User: The target is a BlaI/MecI/CopY family transcriptional regulator from Actinomycetes.

Target sequence: MRRRSGELESEVLAALWAADGAMTPAQVQTELGGSLAYTTVVTILSRLHDKGVAARERQGRAYAYSPVQDEPGRAAGRMRKLLDAEPDRRLVLTRFVTDLSEEDEVLLRQLLADSDG

Starting minibinder: MSEASRRRLLRALEEGLDEIAYVQILALKEARRRGEISAEEFRRAIRQVMRESHRLKEEAKEWVESLP

The two are predicted to dock like this:
């Protein structure tokens, strides 16, 4: 049976956890033995970022990736996974926003205005 | 069991396995910080934690799919 991309994602995430700092896709490629195409490594890193398990920051022409390991980042990642699991994302967001405290509503409005959305 | 129930169960199992792996990683980072393991031992242990976590997720998927 052919192995799935989940195994490669696990190997890439392990490389991020084992590293002593953020890694570019080229550094990940080298760490994994160099047999994976650069574009494959970029795709995997982007997926890890989209899932909320890897953070990234611009470093020259490429992103450098690190594992999400702070508690607010882990909480945000779990929230992202919950949204992705629901067939009706709009309804989930509606319920979440409707139940916000006044203080959190003000904060959320500020954050969205700052991020341009 | 329904497909929705299978997916929910599998997701819960995978989330539990992720939390176990994370706690193991934190323990390994502390052992490295305290000098109890070398950098190479740390890297090897991290890779093993992630491989085992993936293997257990695959087993959980097979188990969930086998339920009547």
């Amino acid at each position: 049976m052919r192995r799935r991309s989940g195994e490669l994602e696990s190997e890439v995430l392990a490389a991020l956890w084992a590293a002593d700092g953020a890694m570019t896709p080229a550094q990940v490629q080298t760490e994994l033995g160099g047999s994976l195409a650069y574009t494959t490594v970029v795709t995997i890193l982007s997926r890890l970022h989209d899932k909320g398990v890897a953070a990234r920051e611009r470093q020259g022409r490429a992103y450098a990736y690190s594992p999400v390991q702070d508690e607010p980042g882990r909480a945000a990642g779990r929230m992202r996974k919950l949204l992705d699991a629901e067939p009706d994302r709009r309804l989930v967001l509606t319920r979440f926003v409707t139940d916000l405290s006044e203080e959190d509503e003000v904060l959320l409005r500020q954050l969205l205005a700052d991020s341009d959305g | 069991m329904s497909e929705a129930s299978r997916r929910r169960l599998l997701r819960a199992l995978e989330e539990g396995l992720d939390e176990i792996a994370y706690v193991q990683i934190l323990a390994l980072k502390e052992a490295r910080r305290r000098g109890e393991i070398s950098a190479e031992e740390f890297r090897r242990a991290i890779r093993q934690v992630m491989r085992e976590s993936h293997r257990l997720k695959e087993e959980a998927k097979e188990w969930v799919e086998s339920l009547p």

Model: All structures and binding effects discussed here are predicted, not measured.

User: The first variant carries binder mutations L17I and Y22W in helix 1. Leu17 has no stable target contact, while Tyr22 lies against target Trp17, Gln69 and Arg74 and hydrogen-bonds to Gln69's backbone. What happens?

Model: The modelled interface deteriorates. Binder Ile17 remains unengaged, and Trp22 keeps the same neighbors but loses the hydrogen bond, which may contribute.

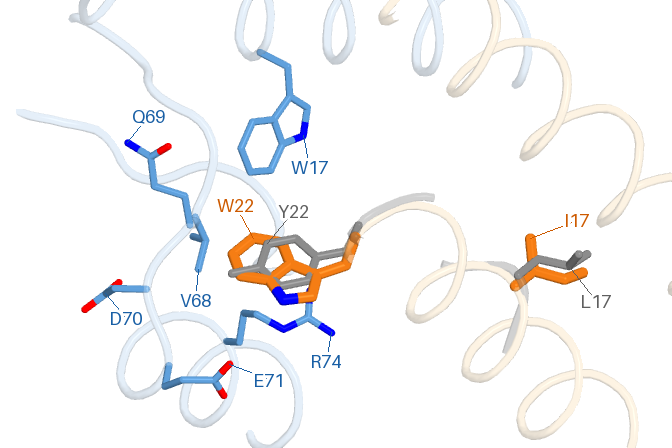
Y22W, made with L17I, near target Trp17, Gln69 and Arg74, with old side chains gray, new ones orange and target residues blue. In every panel, a dashed line is a polar contact in that particular model; some don't hold up in repeat predictions, and the text doesn't count them.

User: What about R47D in helix 2, where Arg47 only grazes target Ala14 and Glu31?

Model: The calculation strongly disfavors it and yields no reliable binding arrangement. Placing a negative charge near target Glu31 may cause repulsion.

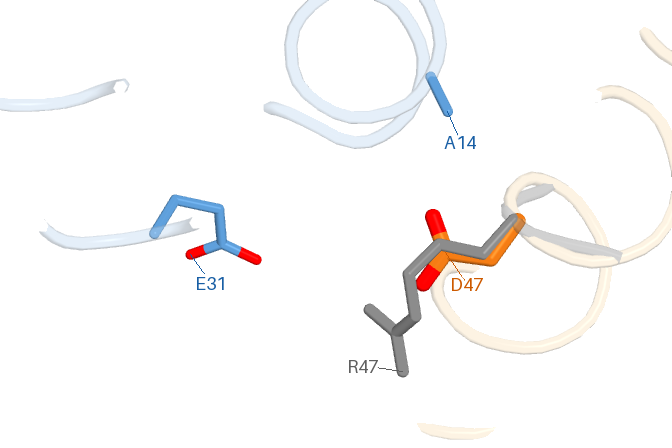
R47D overlaid on the earlier pose, beside target Ala14 and Glu31.

User: And Y22W with E19D? Binder Tyr22 bonds to target Gln69, and Glu19 forms salt bridges with target Arg74 and Arg78.

Model: This pair underperforms in silico. Its placement is uncertain, so contacts cannot show which mutation is responsible.

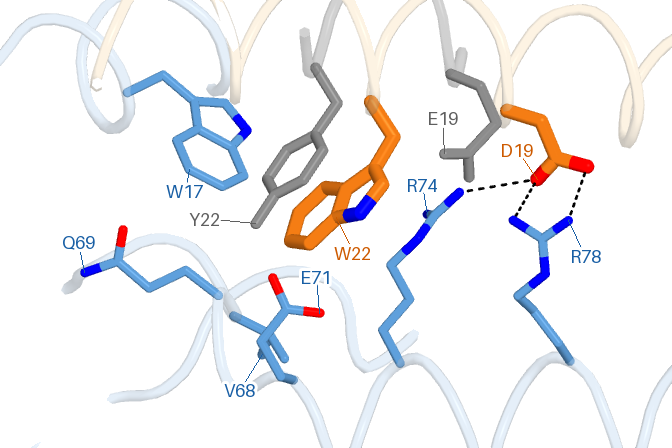
Y22W and E19D near target Trp17, Gln69, Arg74 and Arg78.

User: How do R11K and F42W fare? Arg11 in helix 1 touches target Ala85, and Phe42 in helix 2 touches target Ala18.

Model: The variant is predicted to bind more weakly. The binder sits differently, with Lys11 disengaged and Trp42 still on target Ala18. Either the lost contact or the larger ring could be the cause.

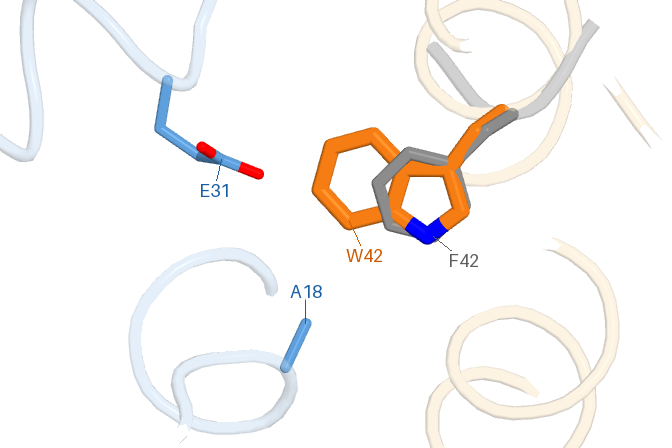
F42W near target Ala18 and Glu31, with the old binder overlaid on the new pose.

User: What does M50F do? Met50 in helix 2 rests on target Leu13 and Ala14, and its backbone hydrogen-bonds to target Ser10.

Model: Predicted binding is essentially unchanged, so the starting design remains the incumbent. Phe50 adds contact with target Trp17 and binder Tyr22 bonds to target Glu71, but losing the Ser10 bond may offset these gains.

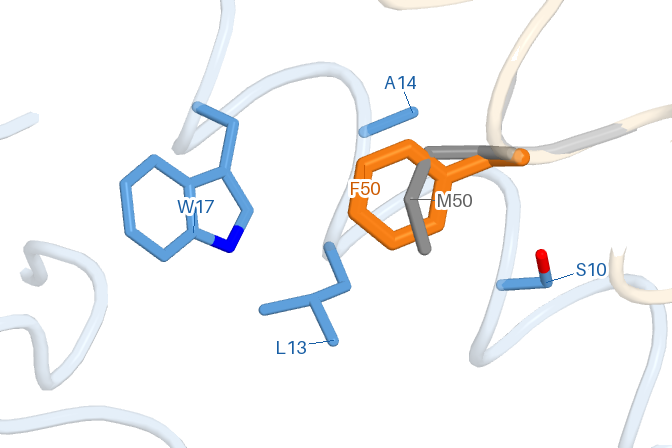
M50F among target Ser10, Leu13, Ala14 and Trp17.

User: Suppose E19W replaces the glutamate paired with target Arg74 and Arg78?

Model: Much weaker binding is predicted, with no settled placement. A bulky, neutral ring cannot form those salt bridges, the likely reason.

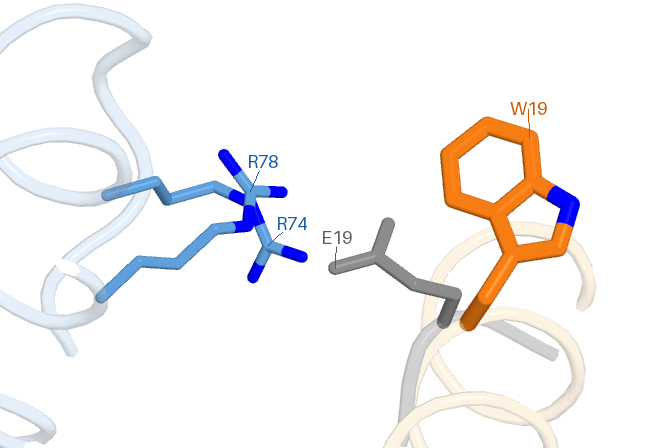
E19W overlaid on the earlier pose, beside target Arg74 and Arg78.

User: How about Y22W, K29R and S53A? Binder Tyr22 and Lys29 both touch target Trp17, while Ser53 has no consistent partner.

Model: The calculation disfavors the combination. Without a dependable model of the complex, the cause remains unclear.

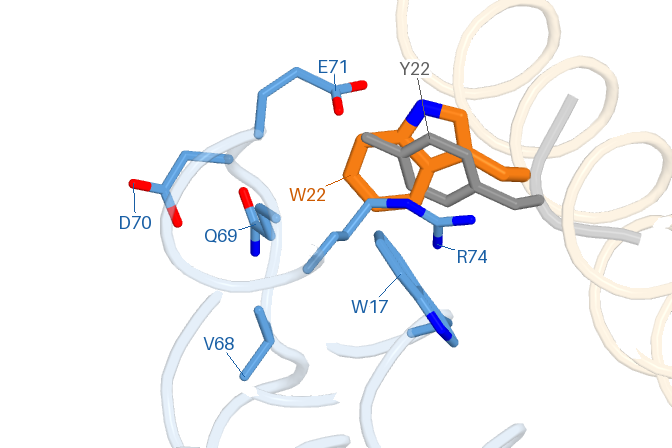
Y22W near target Trp17, Gln69, Glu71 and Arg74.

User: And F42L alone, changing the ring that rests on target Ala18?

Model: It underperforms in silico. Leu42 still reaches target Ala18, but the binder shifts. Since the Trp42 variant also shifts, phenylalanine's particular shape may help seat helix 2.

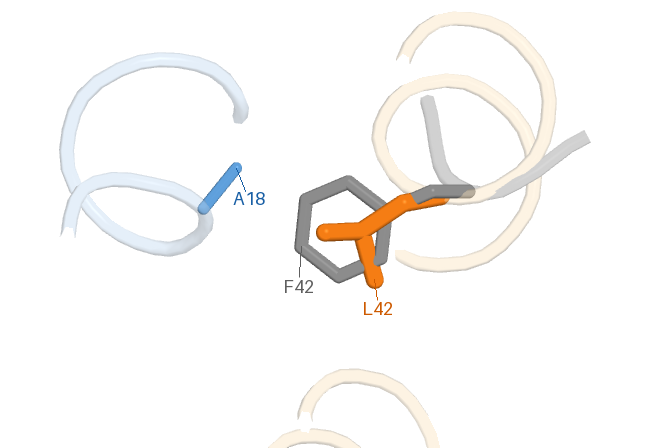
F42L beside target Ala18, with the old binder overlaid on the new pose.

User: What if R11F, E19D and M50F come together? On the target, the old arginine touches Ala85, the glutamate Arg74 and Arg78, and the methionine Ser10, Leu13 and Ala14.

Model: The modelled interface improves, making this the incumbent. Phe11 covers target Leu82 and Ala85, Asp19 keeps both salt bridges, and Phe50 adds target Trp17 while retaining the Ser10 bond. Binder Glu15 also pairs with target Lys81, and Tyr22 bonds to target Glu71. Broader hydrophobic coverage plausibly helps, though no single mutation can take the credit.

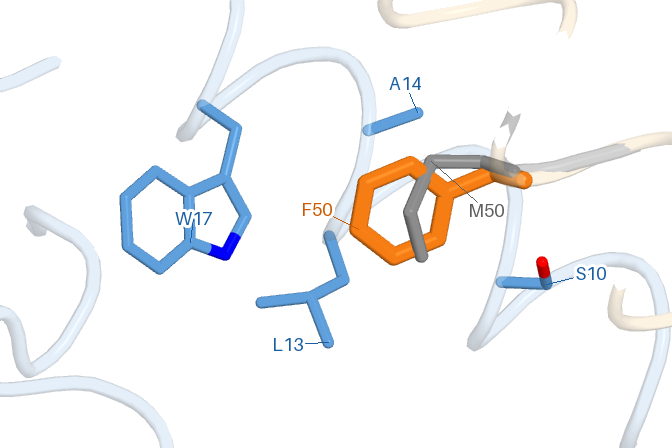
M50F beside target Ser10, Leu13, Ala14 and Trp17.

User: On that background, what does I25A do? Ile25 in helix 1 leans on target Trp17.

Model: It is predicted to bind more tightly and is carried forward. Ala25 still touches target Trp17, now joined by binder Leu26, and Tyr22 gains contact with target Gln69, although Phe50 loses its backbone bond. The smaller side chain may let helix 1 settle closer.

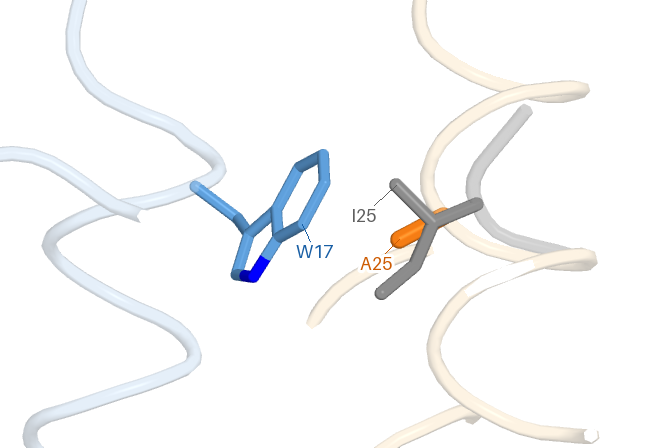
I25A beside target Trp17.

User: Consider D19Q, A25I and F50D. Binder Asp19 pairs with target Arg74 and Arg78, Ala25 touches target Trp17, and Phe50 covers target Ser10, Leu13, Ala14 and Trp17.

Model: This variant underperforms badly in silico and cannot be placed reliably. Removing the salt-bridging charge and putting a carboxylate on a hydrophobic patch are both plausible costs, as is restoring isoleucine.

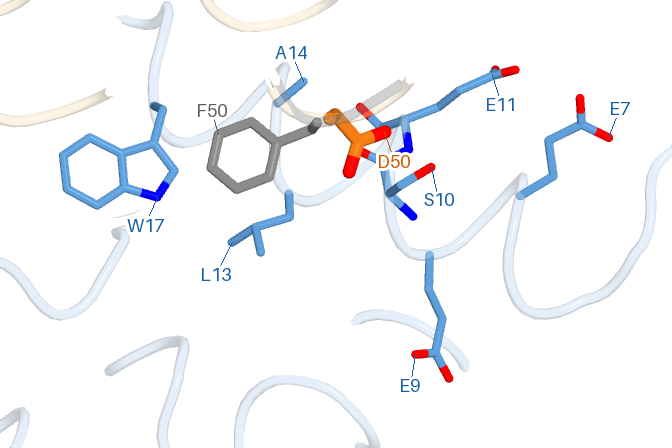
F50D overlaid on the earlier pose, near target Ser10, Leu13, Ala14 and Trp17.

User: What about Y22W with H54F? Tyr22 contacts target Trp17, Gln69 and Arg74, while His54 in helix 2 lies on target Gly6 and Glu7.

Model: The calculation favors the pair, and both join the incumbent. Trp22 keeps those neighbors, adds target Asp70 and Glu71, and hydrogen-bonds to target Val68's backbone. Phe54 extends to target Arg4, Leu26 reaches target Gln69, and Phe50 regains its backbone bond. Earlier Trp22 variants underperform, so the larger ring may need the changed surroundings, perhaps Ala25, or Phe54 may supply the gain.

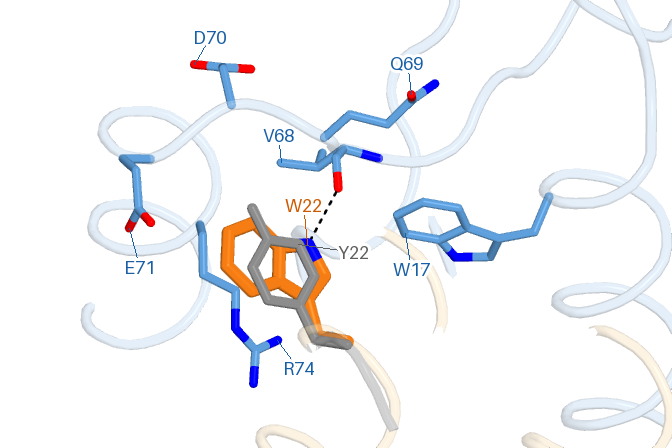
Y22W among target Trp17, Val68, Gln69, Asp70, Glu71 and Arg74.

User: And E15Y with I46L? Glu15 in helix 1 pairs with target Arg78 and Lys81; Ile46 in helix 2 sits on target Ala14, Trp17 and Ala18.

Model: The modelled interface deteriorates sharply. Tyr15 merely rests on target Arg78, while Leu46 keeps the same partners. Binder Phe54 and Glu58 both lose hold of target Arg4. The missing salt bridges probably matter, though leucine's different branching could also disturb helix 2.

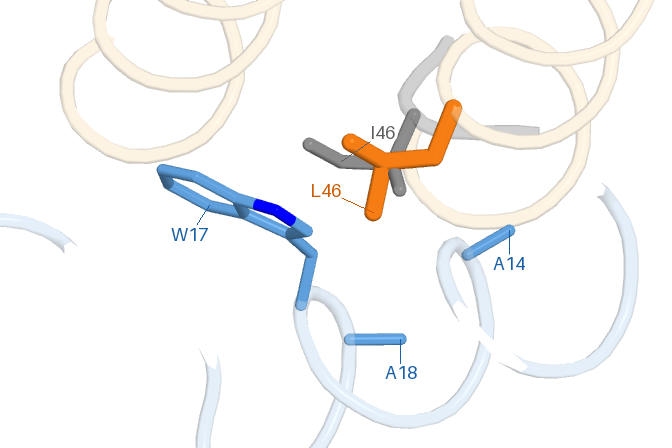
I46L beside target Ala14, Trp17 and Ala18.

User: What follows from F11R, K29V and I46Y? Phe11 covers target Lys81, Leu82 and Ala85, Lys29 bonds to the backbone of target Trp17 and Ala19, and Ile46 meets target Ala14, Trp17 and Ala18.

Model: Binding is predicted to be far weaker, and no clear arrangement emerges. Valine cannot make lysine's side-chain hydrogen bonds, arginine likely covers less hydrophobic surface, and tyrosine may crowd its site, but their effects cannot be separated.

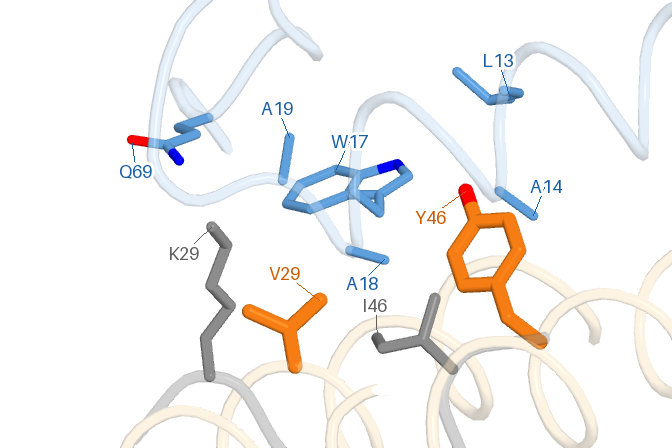
I46Y and K29V near target Ala14, Trp17, Ala18 and Ala19.

User: How about F11E, L26R and F50M? Phe11 lies on the patch around target Leu82, Leu26 on target Trp17 and Gln69, and Phe50 on the patch around target Leu13.

Model: The calculation heavily disfavors them. Arg26 gains a salt bridge to target Glu71 and a bond to target Gln69, and Met50 stays on its patch. However, Glu11 disengages, and binder Glu15 and Asp18 lose their bridges to target Lys81. Loosening this end of helix 1 seems to outweigh the new polar contacts.

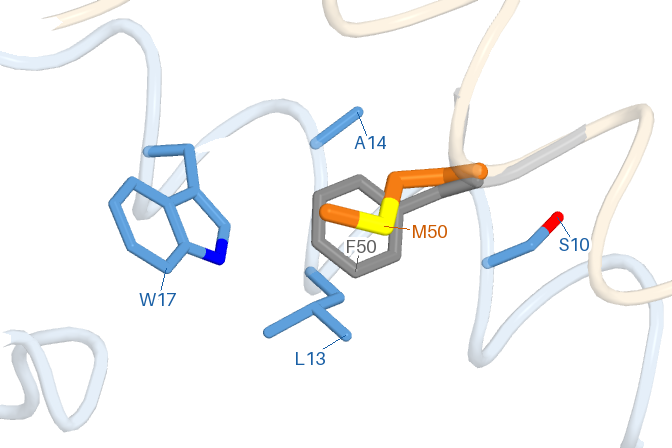
F50M among target Ser10, Leu13, Ala14 and Trp17.

User: What do E15L and F54K do? Glu15 bridges to target Arg78 and Lys81, and Phe54 touches target Arg4, Gly6 and Glu7.

Model: The variant underperforms the incumbent in silico. Leu15 touches target Arg78 without either salt bridge, and Lys54 loses target Arg4, possibly through charge repulsion. Either loss could contribute.

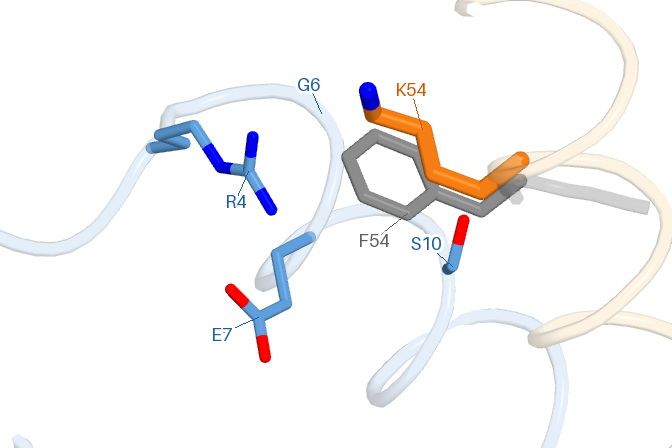
F54K near target Arg4, Gly6, Glu7 and Ser10.

User: And L26W with F50Y? Leu26 contacts target Trp17 and Gln69, and Phe50 contacts target Ser10, Leu13, Ala14 and Trp17.

Model: Weaker binding is predicted. Tyr50 hydrogen-bonds to target Trp17, but Trp26 only skims its partners, and binder Trp22 loses contact with target Trp17. The extra bulk may disrupt the fit around that ring.

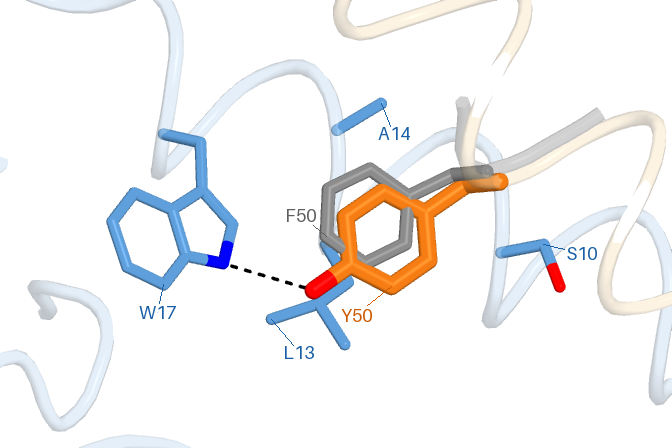
F50Y beside target Ser10, Leu13, Ala14 and Trp17.

User: Which design is best overall?

Model: The incumbent carrying R11F, E19D, Y22W, I25A, M50F and H54F, which is predicted to bind far more tightly than the starting design.

Its sequence: MSEASRRRLLFALEEGLDDIAWVQALALKEARRRGEISAEEFRRAIRQVFRESFRLKEEAKEWVESLP

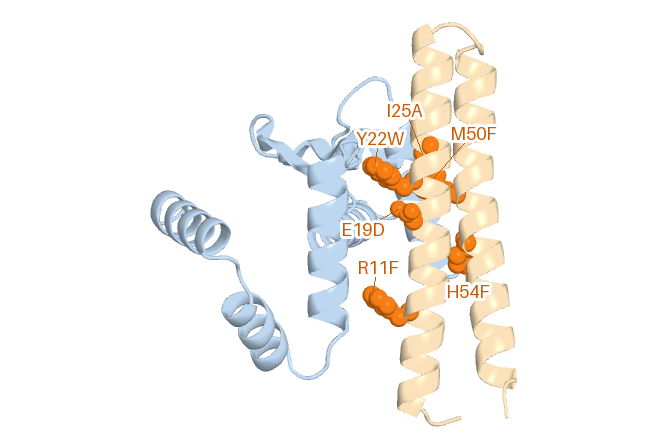
The final complex, with the target pale blue, the binder pale orange and mutated side chains as orange spheres.

User: What does this target want from a binder?

Model: The predictions favor a close fit around target Trp17, supplied by binder Trp22, a small Ala25, Leu26, Ile46 and Phe50, with Lys29 bonding to the nearby target backbone. They also favor phenylalanines at binder positions 11, 42 and 54, against target Leu82, Ala18 and Arg4 respectively. Acidic side chains at binder positions 15, 18 and 19 complement target Arg74, Arg78 and Lys81, while binder Glu58 pairs with target Arg4.

The calculation disfavors variants that remove the acids at binder positions 15 or 19, add acids at 11, 47 or 50, replace Phe42 with leucine or tryptophan, or put large rings at 26 or 46. Many of these preferences come from combined mutations, and Trp22 is favored only in the context of other changes.